Designing an antibody Fv against a colicin E3/pyocin S6 family cytotoxin

The target is a cytotoxin of the colicin E3/pyocin S6 family from Enterobacterales, possibly just one domain of the protein.

Target sequence: MAPRGKPPLPAFPDAKTAKKRTPVKGGGTLRSRWKDSKGRIFEWDSQHGTVEMYDRSGRNHLGEFDPVSGVQTKPADPTRRVEK

The site combines strand residues K35, D36, R40, M53, L62 and F65 with loops contributing A11 to D14, R21, S37, K38, D55 to S57, R59, N60 and K84. It is largely basic, with a hydrophobic patch at M53, L62 and F65.

Starting Fv: VH: EVQLQQSGGELAKPGASVKMSCKSSGYVSEKTYIHWAKQAAGAGLEWIGYINLYNGFTAYNAAFKGKATLAADKSSSTAYMAAAALTSEDSAVYYCARDEDLKMDYWGQGTTLTVSS VL: DVLMTQAPLTLPVSLGDQASISCRSSQALTDDDGESVLEWYLQKPGQSPALLIYKASNRYSGVPDRFSGSGSGTDFTLKISRVEAEDLGVYYCFQDFSVPGTFGGGTKLEIK

Co-folded model of the target and the binder:
Amino acid sequence: MAPRGKPPLPAFPDAKTAKKRTPVKGGGTLRSRWKDSKGRIFEWDSQHGTVEMYDRSGRNHLGEFDPVSGVQTKPADPTRRVEK
Amino acid sequence: EVQLQQSGGELAKPGASVKMSCKSSGYVSEKTYIHWAKQAAGAGLEWIGYINLYNGFTAYNAAFKGKATLAADKSSSTAYMAAAALTSEDSAVYYCARDEDLKMDYWGQGTTLTVSS
Amino acid sequence: DVLMTQAPLTLPVSLGDQASISCRSSQALTDDDGESVLEWYLQKPGQSPALLIYKASNRYSGVPDRFSGSGSGTDFTLKISRVEAEDLGVYYCFQDFSVPGTFGGGTKLEIK
């Protein structure tokens, strides 16, 4: 379940809810999304309880992070991208 | 007005490491980033990376991964750039620039690094 | 990486001339709000770079109105309506819409 606190991502306190773009695997719904003040894109990974971070363009994955601690849990993956 | 004060020039031998600093005046928020850029003599600007002063998040130009390491000390509002395994190709002026509102509107005076041949 | 190509590399002018500098990006710099994520910087001789234009067309505070930026997508232009001596130096376009951030190769504005 995507975080709903204020701020929703305590480690990234300037991140705010953004328009969803990315379908979940299997379809039916869209992933929860946030954007920070630099335009970085965060998407919810319900399987791990983490956020996937992308640059403002959505073309470059920057890693997977714990939304509370900010600890990076997976490295950047150059094959991953999302719609801005 | 924000001011960025960079550390003094460095003279280094090949194979050594250096660490330079960039101290920002003004309030540091979660939106405060320091960019670093390299300018070799007679050359243009080359982006190295940025660091968020608040939480330490970094992004790098792949050309500088393994060469440059960025760090931040939030309590002193200071960003650092370390460069390792120096060669004469690392001789350049290194700039820091503050970005808080999606533009690099404040720049440091530059730190000159000279690596002896 | 987004390649930023500037033209001309050197632009000789007389004081009072109009000057025009081009920057082309290898990928579109348009964000989801339709804004062009493109900046222009001037580095005067012996000085650090200074911001002139952000979001392709917005003049930074204190920048004279003889400077104007235009363009969108992949094609951008900086114009100086009447060049003054204080405008001489090297002009750079810059994007950090896509990581890594990238500068253009620079355009040196100099006196004929």

Numbering runs sequentially along each chain. Antibody residues are marked heavy or light, and unmarked residues belong to the target. Nothing here has been made or tested, and all structures and binding effects are computed. Each step is compared with the parent sequence, the best design up to that point.

Step 1. Once heavy Y33N/D99W is in the sequence, predicted affinity is much lower. In the parent, heavy Y33 in CDR-H1 lies against K38 and hydrogen bonds to R40, while heavy D99 in CDR-H3 forms a salt bridge with K38. The variant cannot be placed reliably. Trading a carboxylate for a bulky indole beside a lysine is a plausible cause, but the changes are not separated.

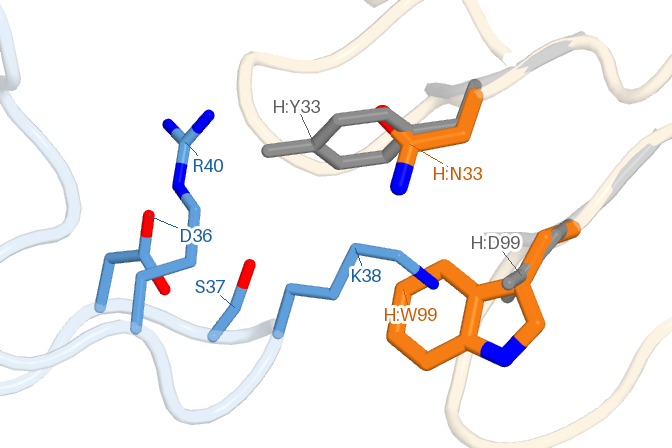
Heavy Y33N/D99W laid onto the parent's pose near K38 and R40, with old side chains gray, new ones orange and target residues blue. These views use one predicted model apiece and draw its polar contacts as dashes; the discussion ignores those that don't recur across predictions.

Step 2. With light D96E/V99L, the binder is expected to bind much more tightly, and this becomes the parent sequence. Both positions are in CDR-L3. Light E96 keeps the salt bridge to K38 with a longer reach. Light L99 retains the valine's backbone hydrogen bonds to D55 and N60 and its contact with D55, and now extends to L62. The added hydrophobic contact may help, though either change could supply the gain.

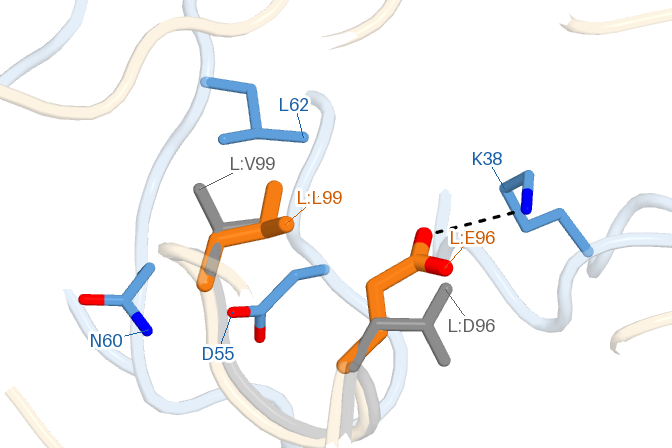
Light D96E/V99L with K38, D55, N60 and L62.

Step 3. Following heavy F57I and light D31S/L99Q, the binder is predicted to bind far less tightly, and no dependable pose emerges. In the parent, heavy F57 in CDR-H2 covers R40, M53, L62 and F65, light D31 in CDR-L1 pairs with R56, and light L99 touches L62. The changes remove a ring, a charge and a nonpolar side chain together, and any of these could matter.

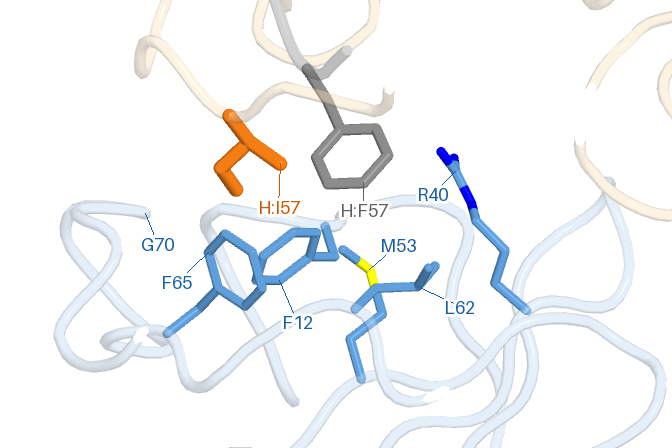
Heavy F57I with R40, M53, L62 and F65.

Step 4. If the parent is changed by light F97W/L99V, it is expected to bind much less strongly. Light F97 in CDR-L3 normally rests against R56 and S57, with a main-chain hydrogen bond to S57. The variant's position is uncertain. Tryptophan may be too large here, and returning to valine presumably gives up the reach to L62.

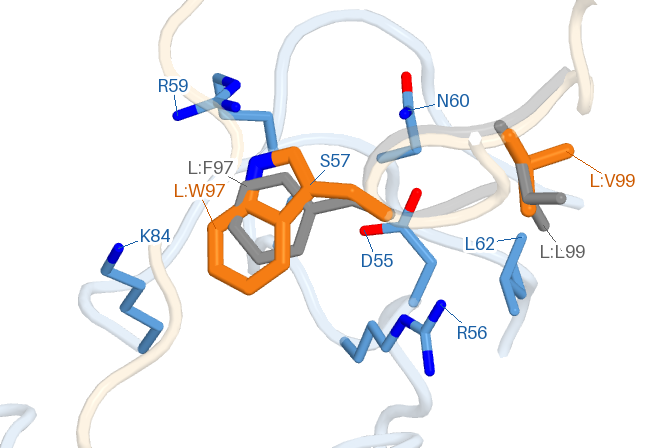
Light F97W/L99V with D55, R56, S57, N60 and L62.

Step 5. Once heavy N55Q and light D31E/F97Y are in, computed affinity is lower. Light E31 keeps the R56 salt bridge and lies against that arginine, while light Y97 adds a hydrogen bond to K84. Heavy Q55 in CDR-H2, like the asparagine, only grazes the target. Light D32 gains a salt bridge to R21, and heavy F57 loses R40. These mostly favorable contacts do not explain the decline.

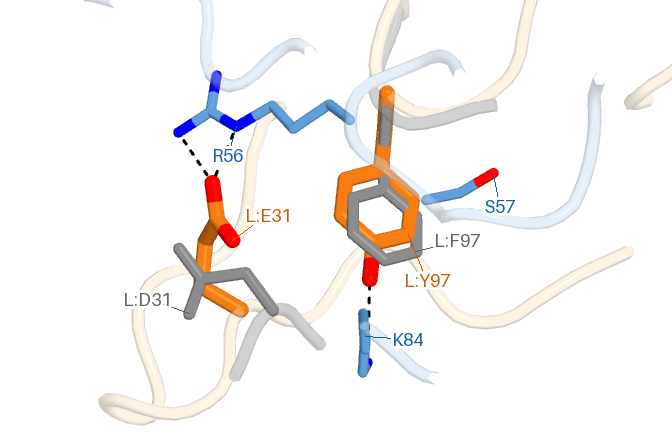
Light D31E/F97Y with R56, S57 and K84.

Step 6. With heavy K31Y and light L99N, the binder is expected to bind far less tightly, and the complex is not modelled with confidence. Heavy K31 in CDR-H1 had rested against S37. Asparagine at light 99 would put a polar amide where leucine meets L62, probably a poor match, although the new tyrosine may contribute too.

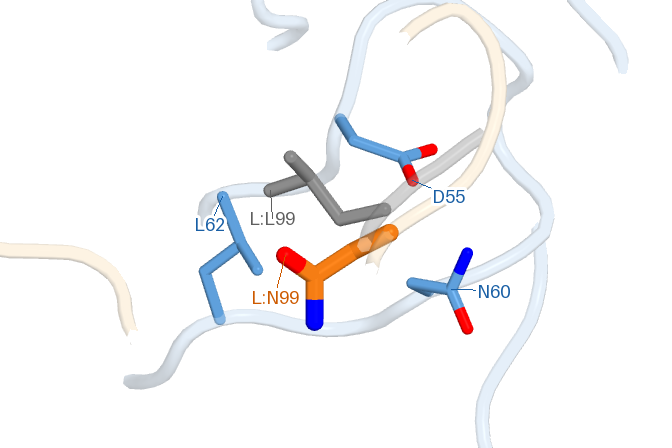
Light L99N laid onto the parent's pose, with D55, N60 and L62.

Step 7. Following light V37W, predicted binding is much weaker. The parent's small valine in CDR-L1 sits against R56, which light D31 and light F97 also engage. The tryptophan variant yields no reliable pose. This change stands alone, and the likely reading is that there is too little room for an indole beside the arginine.

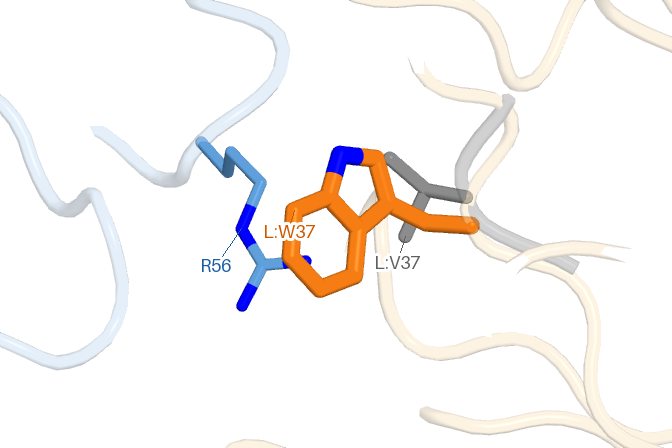
Light V37W with R56.

Step 8. If heavy N52D is introduced, the binder is predicted to bind more strongly, and the change is carried forward. The asparagine in CDR-H2 has no steady partner, whereas the aspartate forms a salt bridge with R40. That arginine now lies against heavy Y33 instead of heavy F57. Since the side chain hardly changes shape, the added charge is the probable source of the gain.

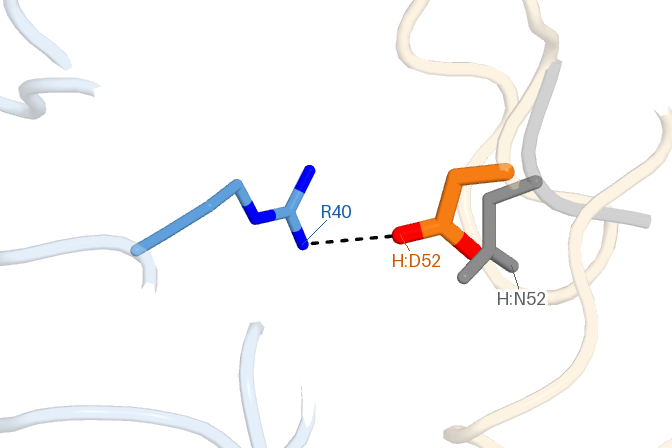
Heavy N52D with R40.

Step 9. Once light Q27D/E96W is in the sequence, predicted affinity falls sharply. Light 27 in CDR-L1 only brushes R59, before and after. Light W96 gives up the salt bridge to K38 and scarcely reaches it. K38 picks up backbone hydrogen bonds with the heavy chain but loses heavy Y50, and the heavy Y33 ring comes off R40. Losing the acid probably unsettles this whole region.

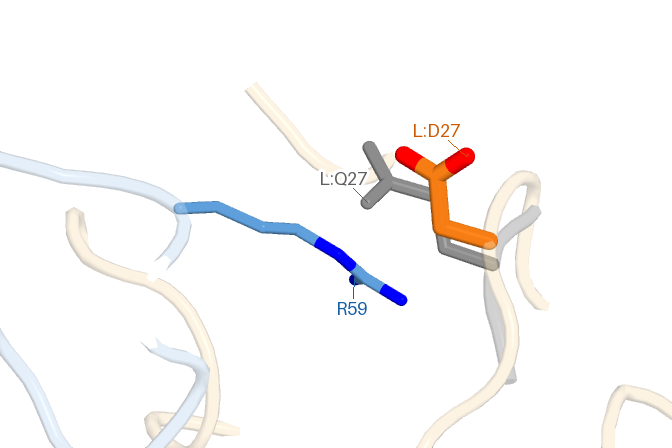
Light Q27D with R59.

Step 10. With heavy Y54H/L102A and light L99F, the binder is expected to bind much less tightly. Heavy H54 in CDR-H2 still meets P13, but heavy A102 in CDR-H3 has little of the leucine's contact with K38. Light F99 keeps its backbone hydrogen bonds while lying against N60 in place of L62, and heavy F57 loses L62 as well. Uncovering that leucine may be the cost, though no change is isolated.

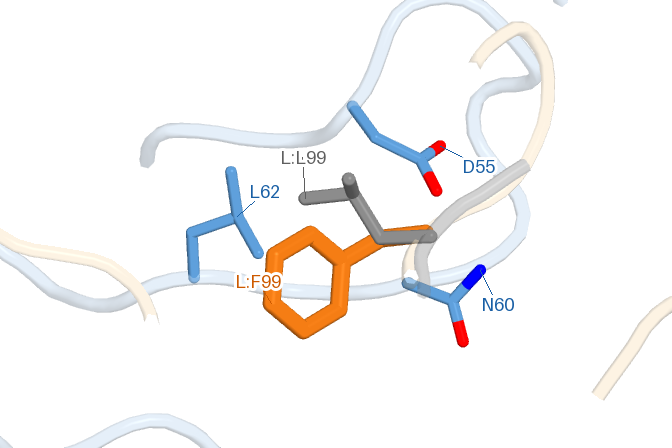
Light L99F with D55, N60 and L62.

Step 11. Following heavy F57L and light S98D, the binder is predicted to hold the target far less tightly. Heavy L57 keeps F65 and finds F12, but loses M53 and L62. In CDR-L3, light D98 retains the serine's hydrogen bond to N60 and gains a salt bridge to R59, yet sits close to the like charge of D55. Poorer hydrophobic coverage, repulsion or both could outweigh the new pairing.

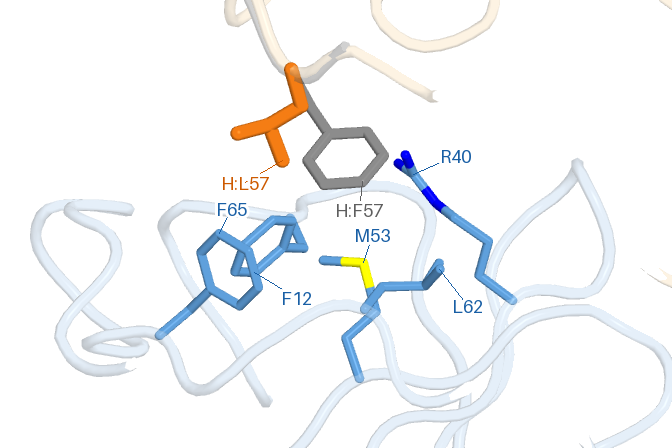
Heavy F57L with F12, M53, L62 and F65.

Step 12. If the parent takes heavy E30P/D99E/L102A, it is expected to bind more strongly, and this variant replaces it. Heavy P30 in CDR-H1 keeps the contacts with P13 and D14 while removing a negative charge near that aspartate. Heavy E99 preserves the K38 salt bridge and now also lies along the lysine, perhaps compensating for the leucine lost at heavy 102. Credit cannot be divided, but the alanine, also present in step 10, is tolerated in this company.

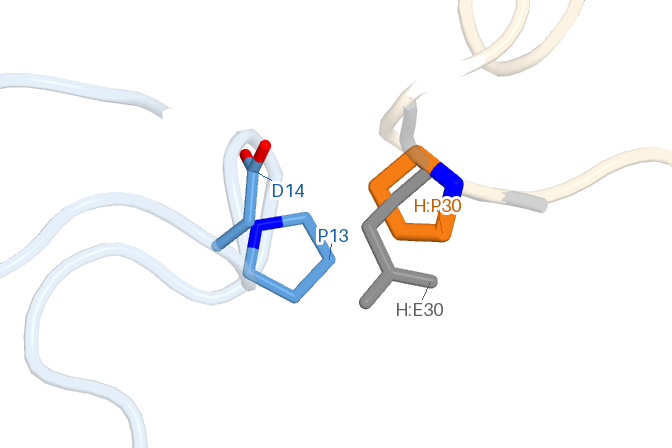
Heavy E30P with P13 and D14.

Step 13. Once heavy D52S and light F97L are in, computed affinity is much lower. Heavy S52 loses the R40 salt bridge and finds no other partner. Light L97 keeps the phenylalanine's contacts with R56 and S57, although the backbone hydrogen bond from light T30 to K84 disappears. The lost charge pair fits step 8, but removing the ring may also cost something.

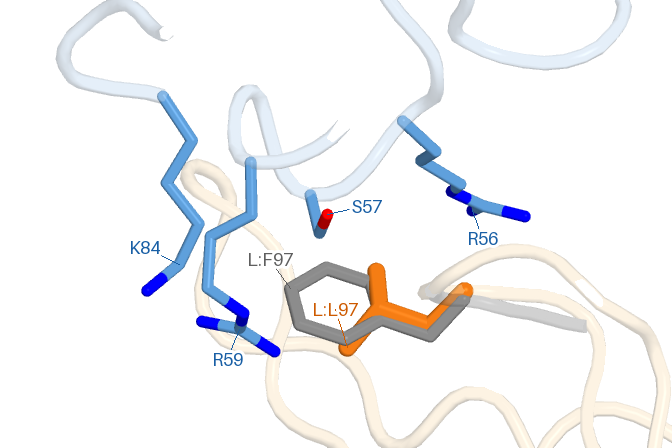
Light F97L with R56, S57 and K84.

Step 14. With heavy Y33S, the binder is expected to bind about as tightly as the parent, which is retained. The tyrosine's contacts with K38 and R40 give way to a serine hydrogen bond to K38. Heavy Y50 now hydrogen bonds to R40, and heavy N55 to the backbone of A11. The ring seems dispensable when neighbors compensate, which tentatively points to heavy D99W as the larger problem in step 1.

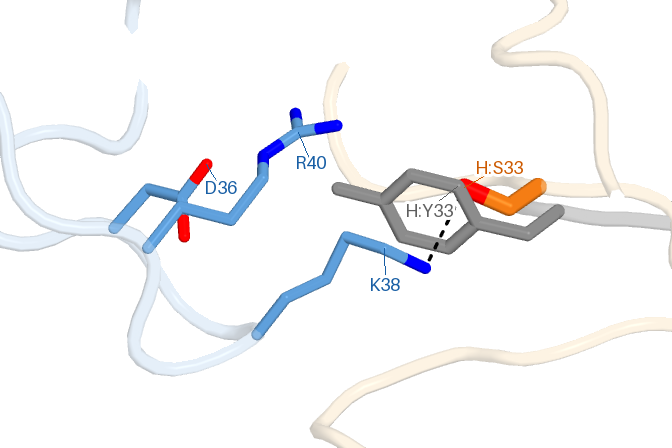
Heavy Y33S with D36, K38 and R40.

Step 15. Following heavy Y33Q and light D32Y/F97Y, predicted binding is weaker. Heavy Q33 lies against K38 and hydrogen bonds to it, leaving R40 to heavy Y50. Light Y32 in CDR-L1 stays against K84 but forfeits the aspartate's salt bridge with K35, a plausible cause. Light Y97 again hydrogen bonds to K84, as in step 5, and again the variant falls short.

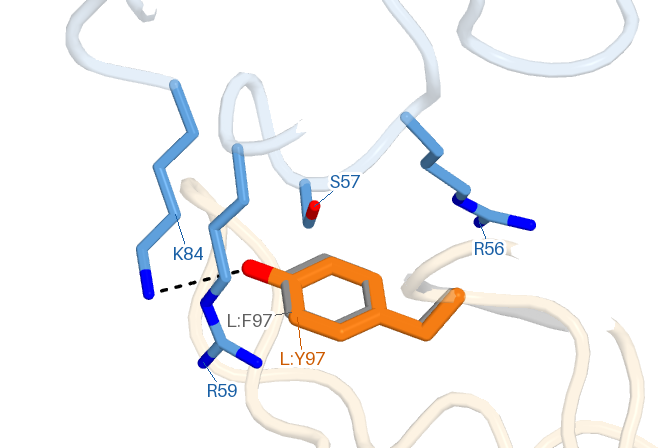
Light F97Y with R56, S57 and K84.

Step 16. If heavy Y33Q/A102Y is introduced, the binder is predicted to bind much less strongly. Where alanine makes only glancing contact, heavy Y102 lies against K38 and R56 and hydrogen bonds to the backbone of S37 and G39. However, heavy Y50 and heavy E99 no longer nestle against K38, and heavy Q33 touches it without a hydrogen bond. The new ring may be crowding out the lysine's better partners.

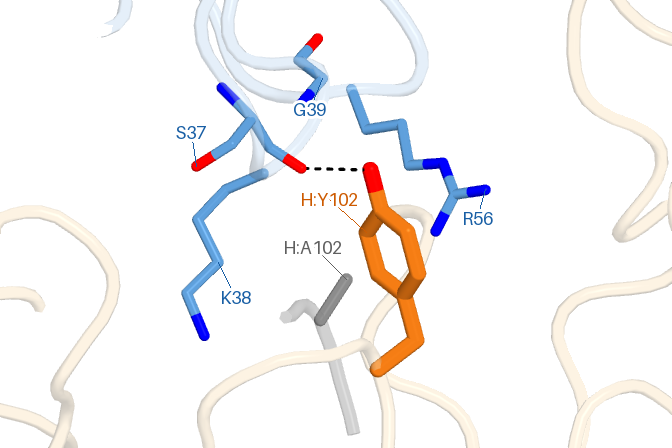
Heavy A102Y with S37, K38, G39 and R56.

Step 17. Once heavy Y33D/F57W and light D31Y are in, predicted affinity is far lower, with no trustworthy pose. The changes replace the ring beside K38 and R40 with an acid, enlarge the ring over M53, L62 and F65, and remove the acid paired with R56. Crowding or the lost salt bridge could be responsible, but without a pose that remains conjecture.

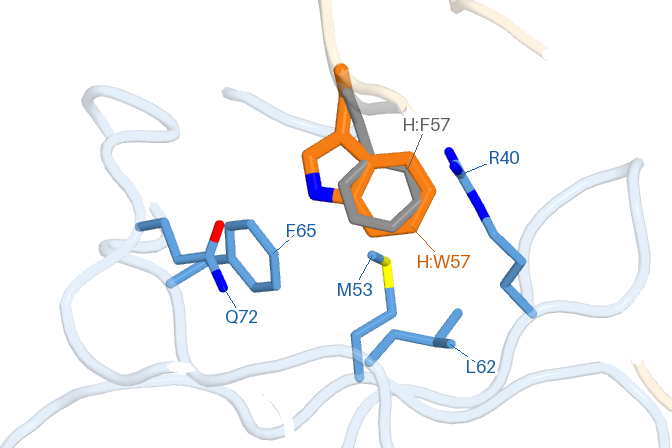
Heavy F57W laid onto the parent's pose, with M53, L62 and F65.

Step 18. With heavy K31H/Y50D, the binder is expected to bind much less tightly. Heavy H31 still rests against S37. In CDR-H2, heavy D50 exchanges the tyrosine's contact with K38 for salt bridges to K38 and R40, and light E96 also pairs with R40. But R40 loses its salt bridge with heavy D52 and its hydrogen bond with heavy Y33. The extra acid seems to divert the arginine from an arrangement that suits it better.

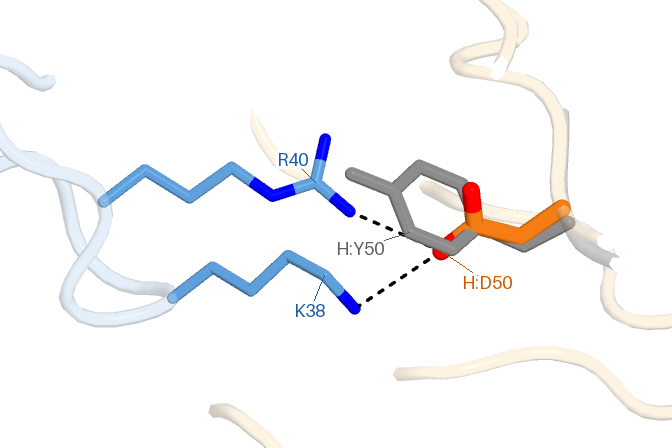
Heavy Y50D with K38 and R40.

The best design overall comes from step 12 and carries heavy E30P/N52D/D99E/L102A and light D96E/V99L. Its interface is modelled with confidence, and it is predicted to bind much more tightly than the starting Fv.

Final Fv: VH: EVQLQQSGGELAKPGASVKMSCKSSGYVSPKTYIHWAKQAAGAGLEWIGYIDLYNGFTAYNAAFKGKATLAADKSSSTAYMAAAALTSEDSAVYYCAREEDAKMDYWGQGTTLTVSS VL: DVLMTQAPLTLPVSLGDQASISCRSSQALTDDDGESVLEWYLQKPGQSPALLIYKASNRYSGVPDRFSGSGSGTDFTLKISRVEAEDLGVYYCFQEFSLPGTFGGGTKLEIK

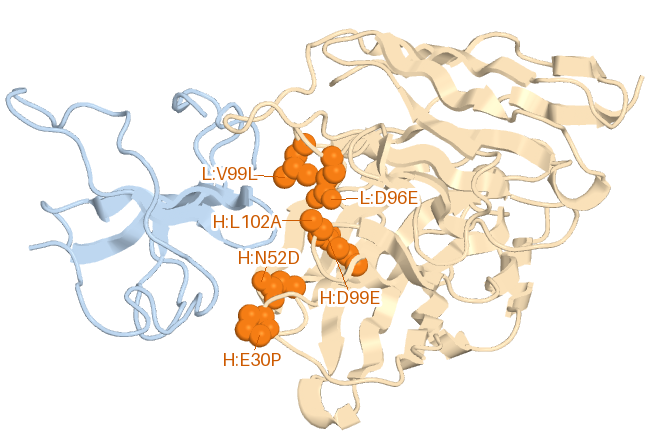
The final complex, with the target pale blue, the binder pale orange and side chains that differ from the start as orange spheres.

For this target, the predictions favor acids placed at particular basic residues: glutamates at heavy 99 and light 96 for K38, and aspartates at heavy 52 for R40, light 31 for R56 and light 32 for K35. Of these, only heavy D52 is supported by a single change. They also favor heavy F57 and light L99 on the hydrophobic patch, heavy Y50 against K38, light F97 and a compact light V37 beside R56, and heavy P30 and heavy Y54 at P13. Heavy 33 accepts tyrosine or serine, and heavy 102 can be as small as alanine.

The predictions disfavor tryptophan at light 37 and, less certainly because the changes came in groups, large rings that displace or crowd the partners of K38, polar side chains at light 99, and extra acids at heavy 50 or light 98. A new salt bridge or hydrogen bond looks most useful when the existing charge pairs and hydrophobic cover stay intact.